# Fitting a minibinder to a pyridoxamine 5'-phosphate oxidase domain protein

The surface covered by this binder is a helix rich in aromatic and aliphatic side chains, together with neighboring strands and loops. It belongs to a pyridoxamine 5'-phosphate oxidase N-terminal domain-containing protein from the Terrabacteria group.

Target sequence: MSEPGSFGLLEGHRYMRLTTFRRSGEAVPTTVWFALVEGRAYVFTSANSGKAKRIRNNPHVTLKPSNFRGRPRARSSVEAEARLMDKNEEEMPNRAIDQKYGWQYRLFNYVLGLPKNPPEHVFLELRPTGDPG

Starting binder, 94 residues: SLNVDYEQLIKENPNYAEFIDIMLEYAKESGIDPKSEAFQEFVLAMREDAKQAKEEDIRETLELLKALQKEFPQFSEALEIIIAYLEEVVKNLN

Folding the sequences together gives this model.
């Protein structure tokens, strides 16, 4: 059961299950890091990920706290609207993720910088459904 | 038993200083003894994978990390989000 207008269900959790939807309506869950800032959630993902493509087509998503493997830590979920952020908006969510994850985020960035052609990233901004946008 | 000298690893290749610092912070924040055999083996394996990854593309880097996670399941959380991220990258390269 989701609660509009609030991400309170996510407070205190390190990981969440972000569910995006195909055109068919099929639910596609992925486990993500997230940071909560001023009532919104921010997610770091690949610019070319399936979730980014699905969000461009359908910005409605659901969120549920989880462990690192995606197992739920609550019975209910939160409804949200997602958008891909522009590169000039990335400083704040980058800092928020860095503050929350510390060594994990530093290791993540170290490893992603190793290959010859490092992947391109984007941040998602998530608003609770019903939040005046 | 294994007795890794982290300062000596940095002296031998200063390019690993950031990596070693990250791993020691991981140990500290997770309550892992950085002198434990399991952790030292993990650090050395990751160092070798990092050397190889600089010569390779994202697909090969992903396979290195997956093998590392299988070999060191007790450290799987350190790698899980990175692997998941790279899996999505690789799936969408075409």
């Amino acid at each position: 059961m989701s609660e509009p207008g609030s991400f309170g269900l996510l407070e205190g959790h390190r990981y969440m299950r972000l569910t995006t939807f195909r055109r068919s309506g099929e639910a596609v869950p992925t486990t993500v890091w997230f940071a909560l800032v001023e009532g919104r959630a921010y997610v770091f993902t690949s610019a070319n990920s399936g979730k980014a493509k699905r969000i461009r087509n359908n910005p409605h998503v659901t969120l549920k706290p989880s462990n690192f493997r995606g197992r739920p830590r609550a019975r209910s979920s939160v409804e949200a609207e997602a958008r891909l952020m522009d590169k000039n908006e990335e400083e704040m969510p980058n800092r928020a993720i860095d503050q929350k994850y510390g060594w994990q985020y530093r290791l993540f960035n170290y490893v992603l910088g190793l290959p010859k052609n490092p992947p391109e990233h984007v941040f998602l901004e998530l608003r609770p459904t019903g939040d005046p946008g | 038993s294994l007795n890794v000298d982290y300062e000596q690893l940095i002296k031998e290749n200063p390019n690993y200083a950031e990596f070693i610092d990250i791993m020691l912070e991981y140990a500290k924040e997770s309550g892992i003894d950085p002198k434990s055999e399991a952790f030292q083996e993990f650090v050395l394996a990751m160092r070798e994978d990092a050397k190889q990854a600089k010569e390779e593309d994202i697909r090969e880097t992903l396979e290195l990390l997956k093998a590392l996670q299988k070999e060191f399941p007790q450290f799987s959380e350190a790698l899980e989000i990175i692997i998941a991220y790279l899996e999505e990258v690789v799936k969408n390269l075409n």

The binder's helix 2 lies against the target's W103, R106, L107 and Y110, while its helix 5 stretches from the target's F68 to N48. Each mutant is built on the best design so far, the current lead. Substituted residues are always the binder's, and the partners they touch are the target's. Structures and binding changes alike come from computation, not measurement.

## E55S/E80F

E55 grazes K116 from a loop, and E80, on helix 5, rests against F68. Introduced into this binder, E55→S/E80→F is a predicted improvement and becomes the current lead. S55 still only grazes K116, but F80 reaches both F68 and R69. A ring suits an aromatic neighbor and the flat face of an arginine, so F80 is the likelier contributor, though neither substitution is tested alone.

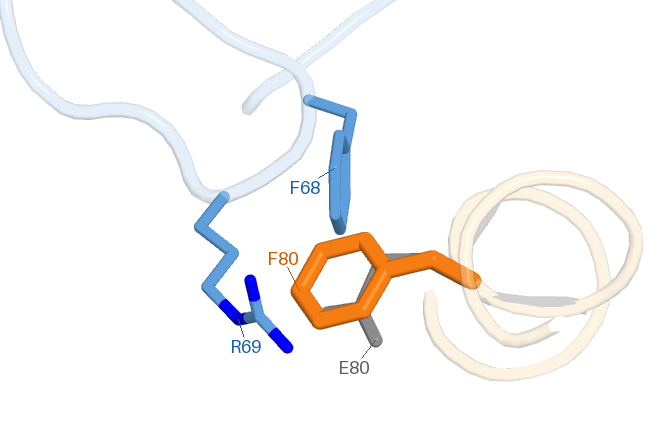
E80→F beside the target's F68 and R69, with the old side chain gray, the new one orange and target residues blue. In every panel, a dashed line is a polar contact in that particular model; the text follows the consensus of the predictions, so the two can differ.

## Y26F/E88Q

Y26 on helix 2 touches W103, while E88 on helix 5 meets S49 and forms a salt bridge with K51. Summary for Y26→F/E88→Q: a large predicted setback. The model cannot place the binder reliably. Losing the charge pair may matter, but there are no contacts to check.

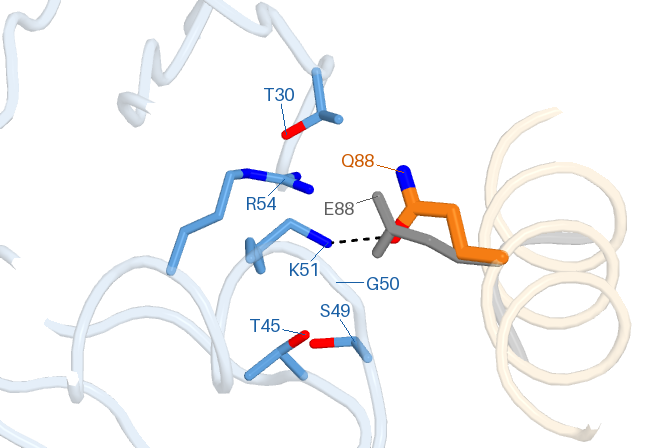
E88→Q near the target's S49, G50 and K51.

## A53K/Y85H

A53 on helix 3 touches L114, and Y85 on helix 5 nestles among F44, T45, S46, F108 and L112. After A53→K/Y85→H, the predicted affinity is much lower. K53 finds no lasting partner and H85 loses F44. The smaller, more polar ring probably fills this pocket less well.

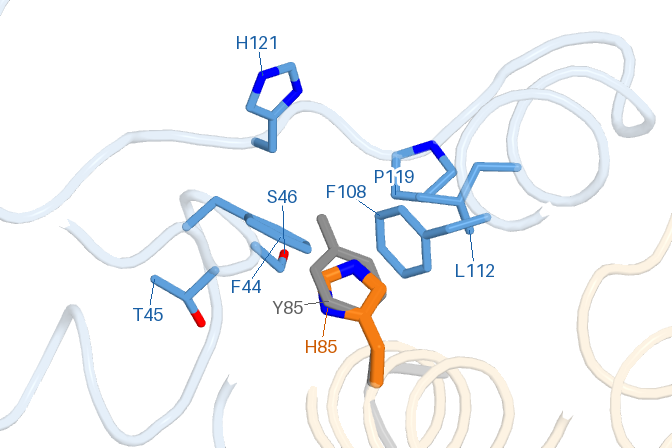
Y85→H among the target's F44, T45, S46, F108 and L112.

## E18H/I22M/F80H/E88A

On helix 2, E18 touches Y110 and I22 lies across R106, L107 and Y110. F80 covers F68 and R69, and E88 pairs with K51. In this binder, E18→H/I22→M/F80→H/E88→A is a major setback for modelled binding. No dependable pose emerges, and with both contact helices altered, the cause stays open.

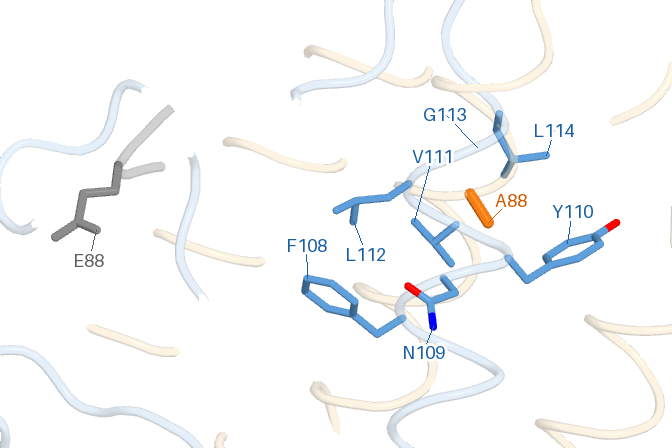
E88→A, with the mutant overlaid on the earlier design's pose and target residues F108 to L114 drawn.

## F19V/I22Q/E77M/A78F

F19 and I22 share L107 and Y110. On helix 5, E77 hydrogen-bonds to Y15 and touches F68, while A78 meets W103. The verdict on F19→V/I22→Q/E77→M/A78→F: a steep predicted loss. The binder's position becomes uncertain, perhaps because it gives up both nonpolar cover and a hydrogen bond.

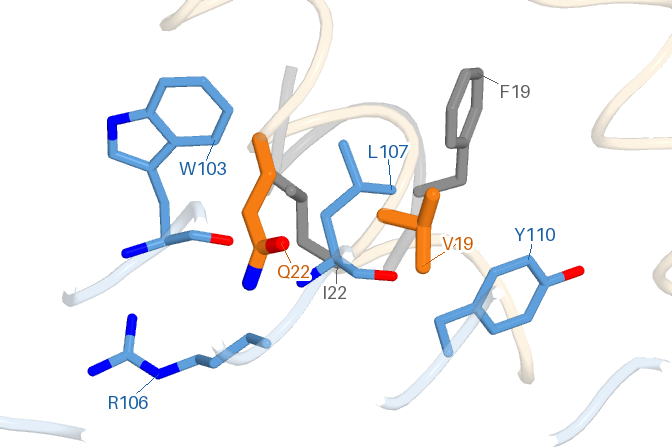
I22→Q and F19→V beside the target's W103, R106, L107 and Y110.

## E18D/D21E/S55E/F80E

E18 touches Y110, D21 forms a salt bridge with R106, S55 skims K116, and F80 covers F68 and R69. After E18→D/D21→E/S55→E/F80→E, expected affinity is far lower, with no trustworthy pose. Two of these substitutions undo the earlier gain, while the other two alter the reach of acids on helix 2.

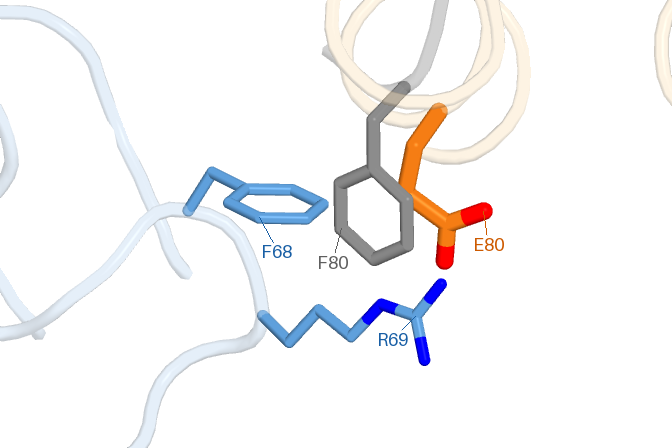
F80→E beside the target's F68 and R69.

## Y26F/A50V

Y26 rests on W103, and A50 on helix 3 touches L114. Introduced together, Y26→F/A50→V is a large setback for predicted binding. The model settles on no convincing arrangement, so contacts cannot explain why such modest changes cost so much.

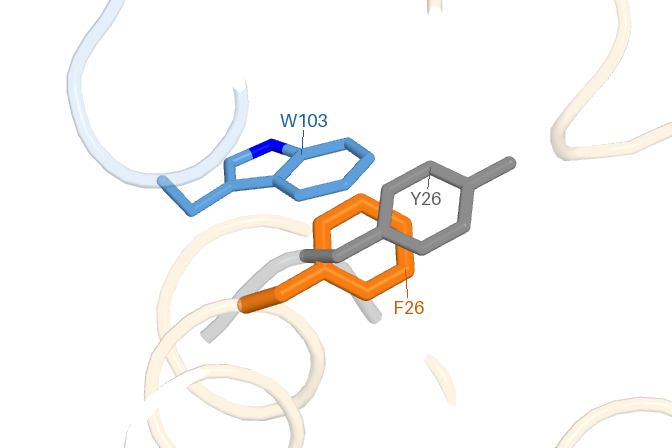
Y26→F next to the target's W103.

## E77F/I81Y

E77 hydrogen-bonds to Y15, and I81, a helical turn away, touches Y15 and W33. Summary for E77→F/I81→Y: a severe computed setback. The pose is unreliable. Two added rings may crowd this aromatic patch, and phenylalanine cannot keep the side-chain hydrogen bond.

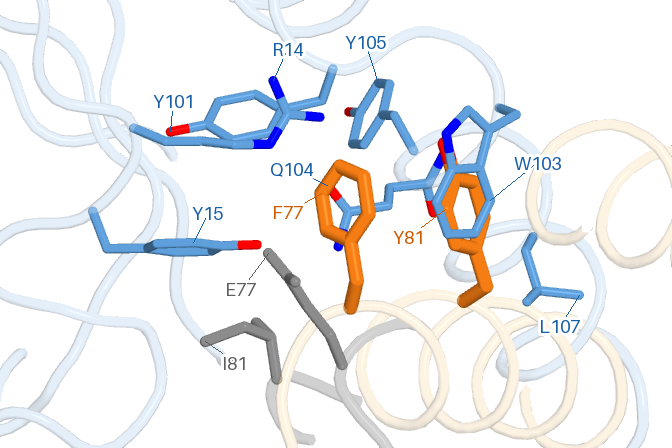
E77→F and I81→Y, overlaid on the earlier design's pose, with the target's R14, Y15, W103 and Q104 among the residues drawn.

## Y26F/A50V/I58P/I81T

Y26 touches W103 and A50 touches L114. I58 on helix 4 meets P115 and P119, and I81 meets Y15 and W33. After Y26→F/A50→V/I58→P/I81→T, the predicted affinity is higher, and all four carry forward into the current lead.

F26 keeps W103, V50 spans Y110 and L114, and T81 hydrogen-bonds to W33, plausibly through the indole NH. P58 has no stable partner, but the binder's nearby E56 gains a contact with P115 and a hydrogen bond to the backbone of K116. The binder's E88 loses its salt bridge with K51.

Y26→F/A50→V fared badly as a pair, so the difference lies with I58→P, I81→T or both, possibly by seating the binder differently.

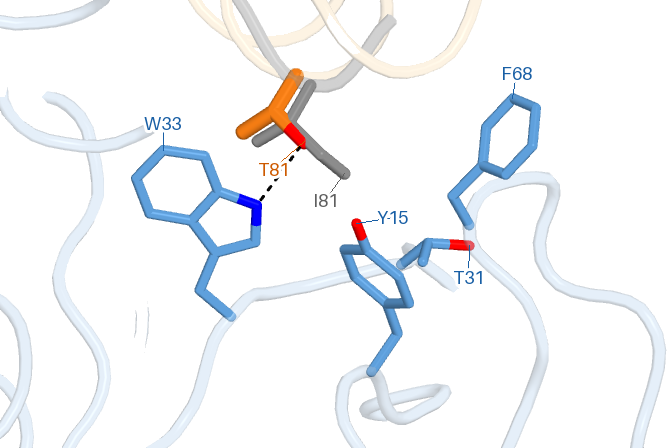
I81→T near the target's Y15, T31, W33 and F68.

## E77R/L86K

E77 holds Y15 and F68, and L86 on helix 5 lies against L112. Added to the current lead, E77→R/L86→K is a large predicted setback. R77 leaves both partners and merely brushes W103 and Q104, while K86 stays on L112. The lost hydrogen bond and a charge beside a leucine could each hurt.

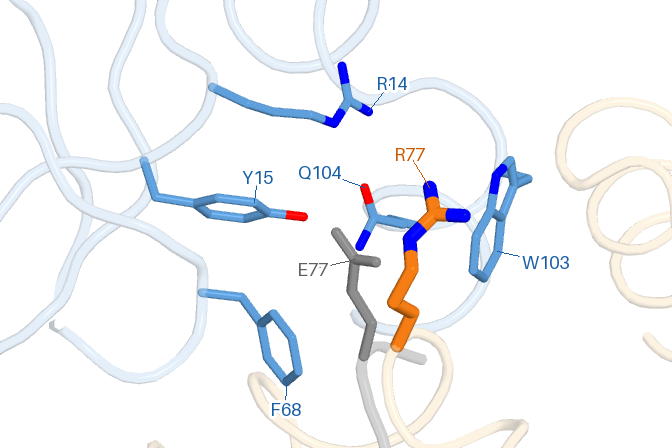
E77→R with the target's R14, Y15, F68, W103 and Q104.

## F26P/E56Q/Y85E/N92G

F26 touches W103, E56 binds the backbone of K116 and N117, Y85 fills its pocket, and N92 binds the backbone of N48. Summary for F26→P/E56→Q/Y85→E/N92→G: a heavy loss in modelled binding.

E85 gains polar bonds to T45, S46 and K51 but gives up F44, L112 and H121, while Q56 and G92 lose their predecessors' hydrogen bonds. P26 still touches W103, yet proline may distort helix 2, whose salt bridges to R106 disappear.

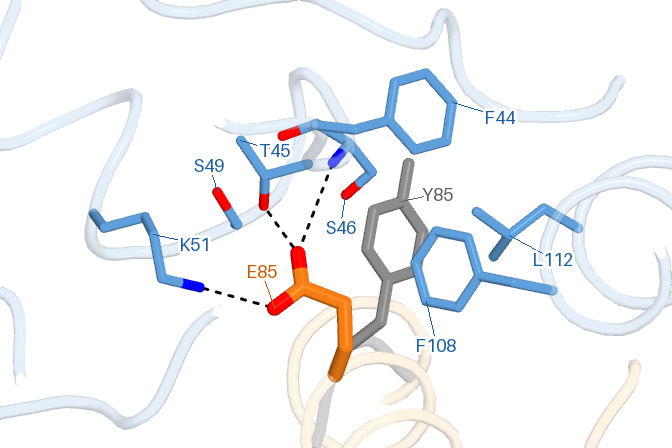
Y85→E among the target's F44, T45, S46, K51, F108 and L112.

## I22L/F26Y/E29D/V50A

I22, F26 and E29 gather around W103, with I22 also reaching Y110, and V50 spans Y110 and L114. After I22→L/F26→Y/E29→D/V50→A, computed affinity is much lower. Y26 stays on W103 and D29 adds a hydrogen bond there, but L22 loses Y110 and A50 has no persistent contact. Thinner packing around Y110 is a plausible cause.

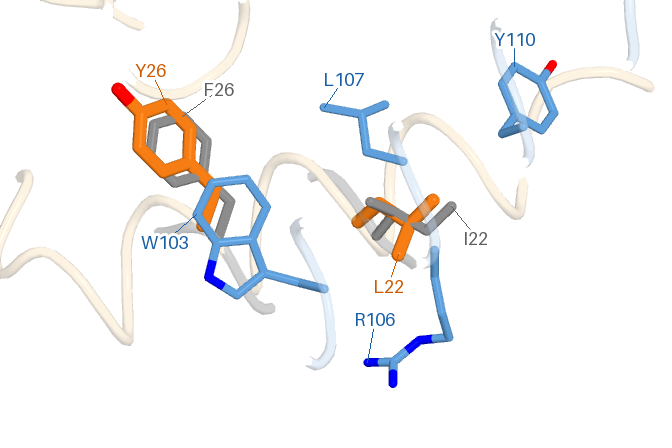
I22→L and F26→Y beside the target's W103, R106, L107 and Y110.

## Y16Q/F19Y/I22V/T81V

Y16 skims Y110 from a loop, F19 and I22 cover L107 and Y110, and T81 bonds to W33. In this binder, Y16→Q/F19→Y/I22→V/T81→V is a setback for predicted binding. Q16 and Y19 keep the old contacts, but V22 no longer reaches Y110. V81, shaped like threonine but without its hydroxyl, loses the hydrogen bond. Either loss could be responsible.

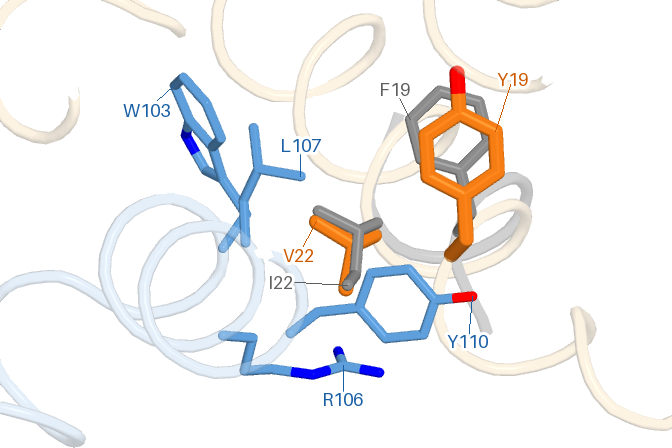
I22→V and F19→Y near the target's W103, R106, L107 and Y110.

## E18R/L65A/Y85W/E88P

E18 touches Y110, L65 on helix 4 grazes V111, Y85 occupies its pocket, and E88 bonds to the backbone of G50. The verdict on E18→R/L65→A/Y85→W/E88→P: a large predicted setback, with no credible pose. Tryptophan may be too bulky for the pocket, and proline may kink helix 5.

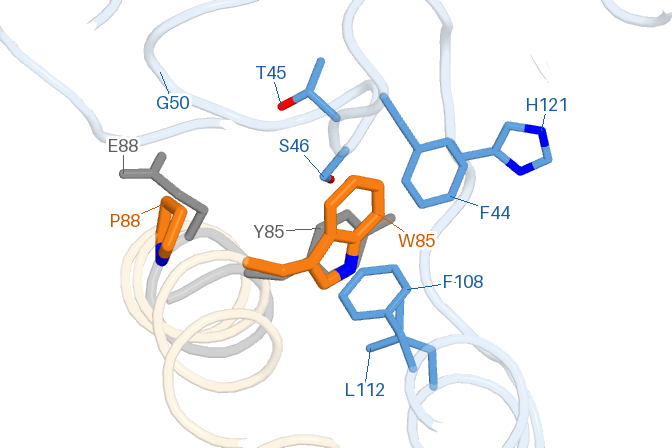
Y85→W and E88→P near the target's F44, S46, G50, F108 and H121.

## E25Q/E77P/F80V/E88Q

E25 on helix 2 pairs with R106, E77 bonds to Y15, F80 covers F68 and R69, and E88 meets S49 and G50. After E25→Q/E77→P/F80→V/E88→Q, expected affinity falls sharply. Q25 trades a salt bridge for a hydrogen bond, and Q88 bonds to K51. P77 leaves Y15 and F68, and V80 loses R69, which likely loosens this end of helix 5.

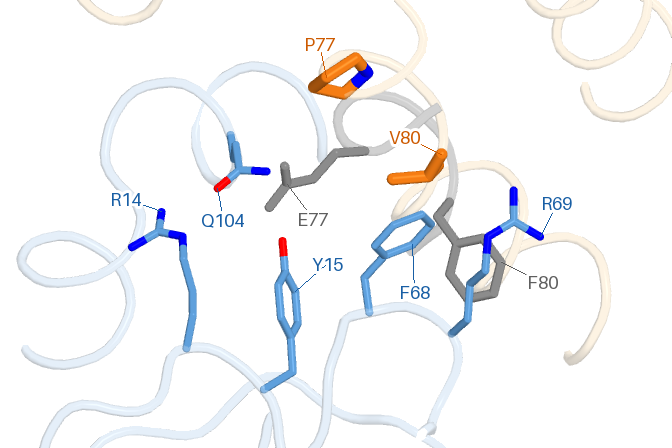
E77→P and F80→V with the target's R14, Y15, F68, R69 and Q104.

## E29S/F80K

E29 rests on W103, and F80 on F68 and R69. Introduced here, E29→S/F80→K is a setback for modelled binding. S29 hydrogen-bonds to W103, K80 keeps only F68, and the binder's E77 lets go of Y15 and F68. Repulsion between the lysine and R69 may contribute.

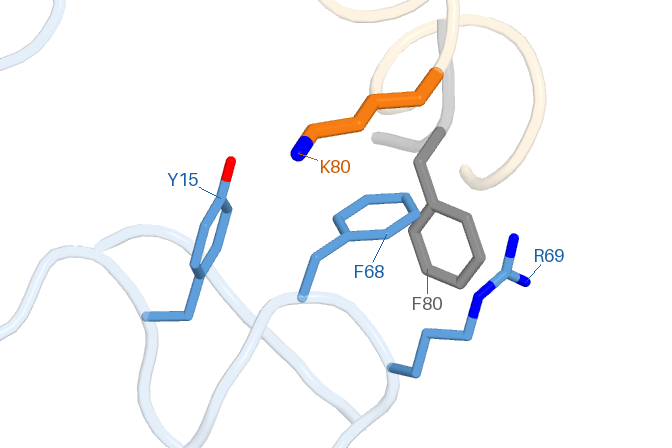
F80→K near the target's Y15, F68 and R69.

## S76E/A78Y/L86R/E88D

Along helix 5, S76 touches F68, A78 touches W103, L86 touches L112, and E88 meets S49 and G50. Summary for S76→E/A78→Y/L86→R/E88→D: a predicted setback. E76 and D88 gain salt bridges to R69 and K51 respectively, and Y78 adds Q104. However, R86 only skims L112, and the binder's F19 and M46 leave L107. The new charge pairs apparently do not make up for lost nonpolar packing.

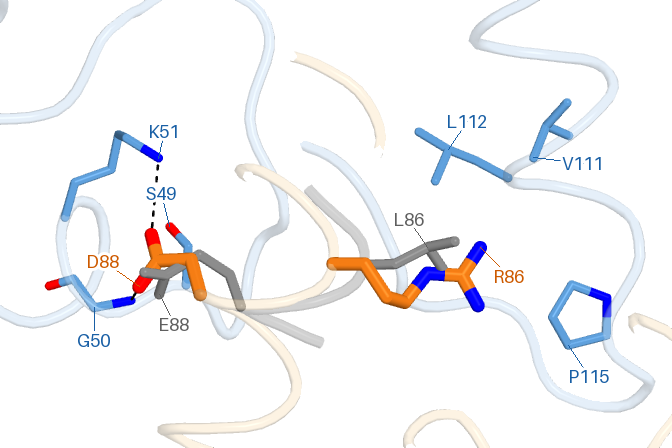
E88→D and L86→R with the target's S49, K51, V111 and L112.

## D21W/S76W/F80E/I82V

D21 pairs with R106, S76 and F80 share F68, and I82 on helix 5 sits against L107, F108 and V111. After D21→W/S76→W/F80→E/I82→V, the predicted affinity is far lower. W76 reaches F68 and R69, but W21 and E80 have no consistent partners, and the shorter V82 loses L107. One added ring seems unable to offset these losses.

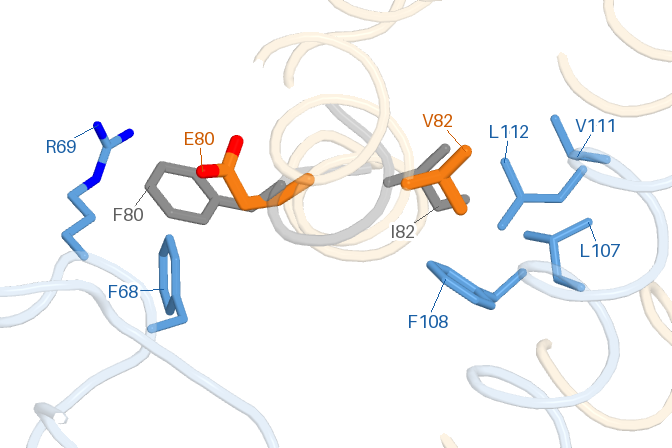
I82→V and F80→E with the target's F68, R69, L107, F108 and V111.

## E29S/M46F

E29 touches W103, and M46 on helix 3 touches L107. Introduced into this binder, E29→S/M46→F is about neutral for predicted binding, so the current lead stays. S29 bonds to W103 and F46 adds V111, while the binder's E25 slips off W103. This suggests that F80→K drove the earlier E29→S/F80→K setback, unless F46 is masking a cost here.

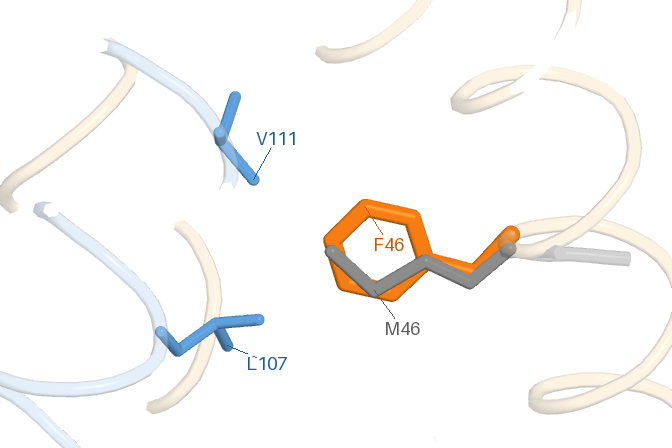
M46→F beside the target's L107 and V111.

## What this target wants

The best design carries Y26→F/A50→V/E55→S/I58→P/E80→F/I81→T. It is predicted to bind far better than the starting binder, with a confidently modelled interface.

Final sequence: SLNVDYEQLIKENPNYAEFIDIMLEFAKESGIDPKSEAFQEFVLAMREDVKQAKSEDPRETLELLKALQKEFPQFSEALFTIIAYLEEVVKNLN

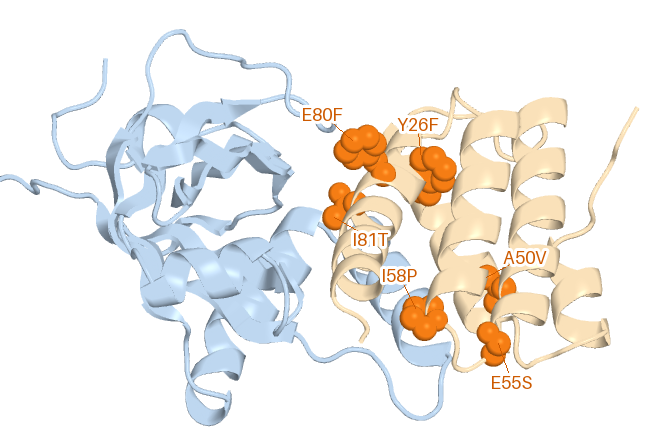
The final complex, with the target pale blue, the binder pale orange and side chains that differ from the start as orange spheres.

Because substitutions came in groups, preferences at single positions are inferences. The predictions favor nonpolar cover over the target's helix from W103 to L114, supplied by the binder's F19, I22, F26, V50, I82 and L86. At its edge, the binder's acidic D21 and E25 pair with the target's R106.

Along binder helix 5, they favor glutamate at 77 for the target's Y15, phenylalanine at 80 for F68 and R69, and a small hydrogen-bonding threonine at 81 for W33. Tyrosine is preferred at 85, in the pocket lined by the target's F44, F108 and L112. The binder's E56, E88 and N92 add hydrogen bonds to the target's backbone, while positions 29 and 46 appear more forgiving.

The predictions argue against replacing the binder's E77 or Y85, putting charges at 80 or 86, shortening I22 or I82, and placing proline within helices 2 and 5. They also discourage giving up nonpolar packing to gain a salt bridge.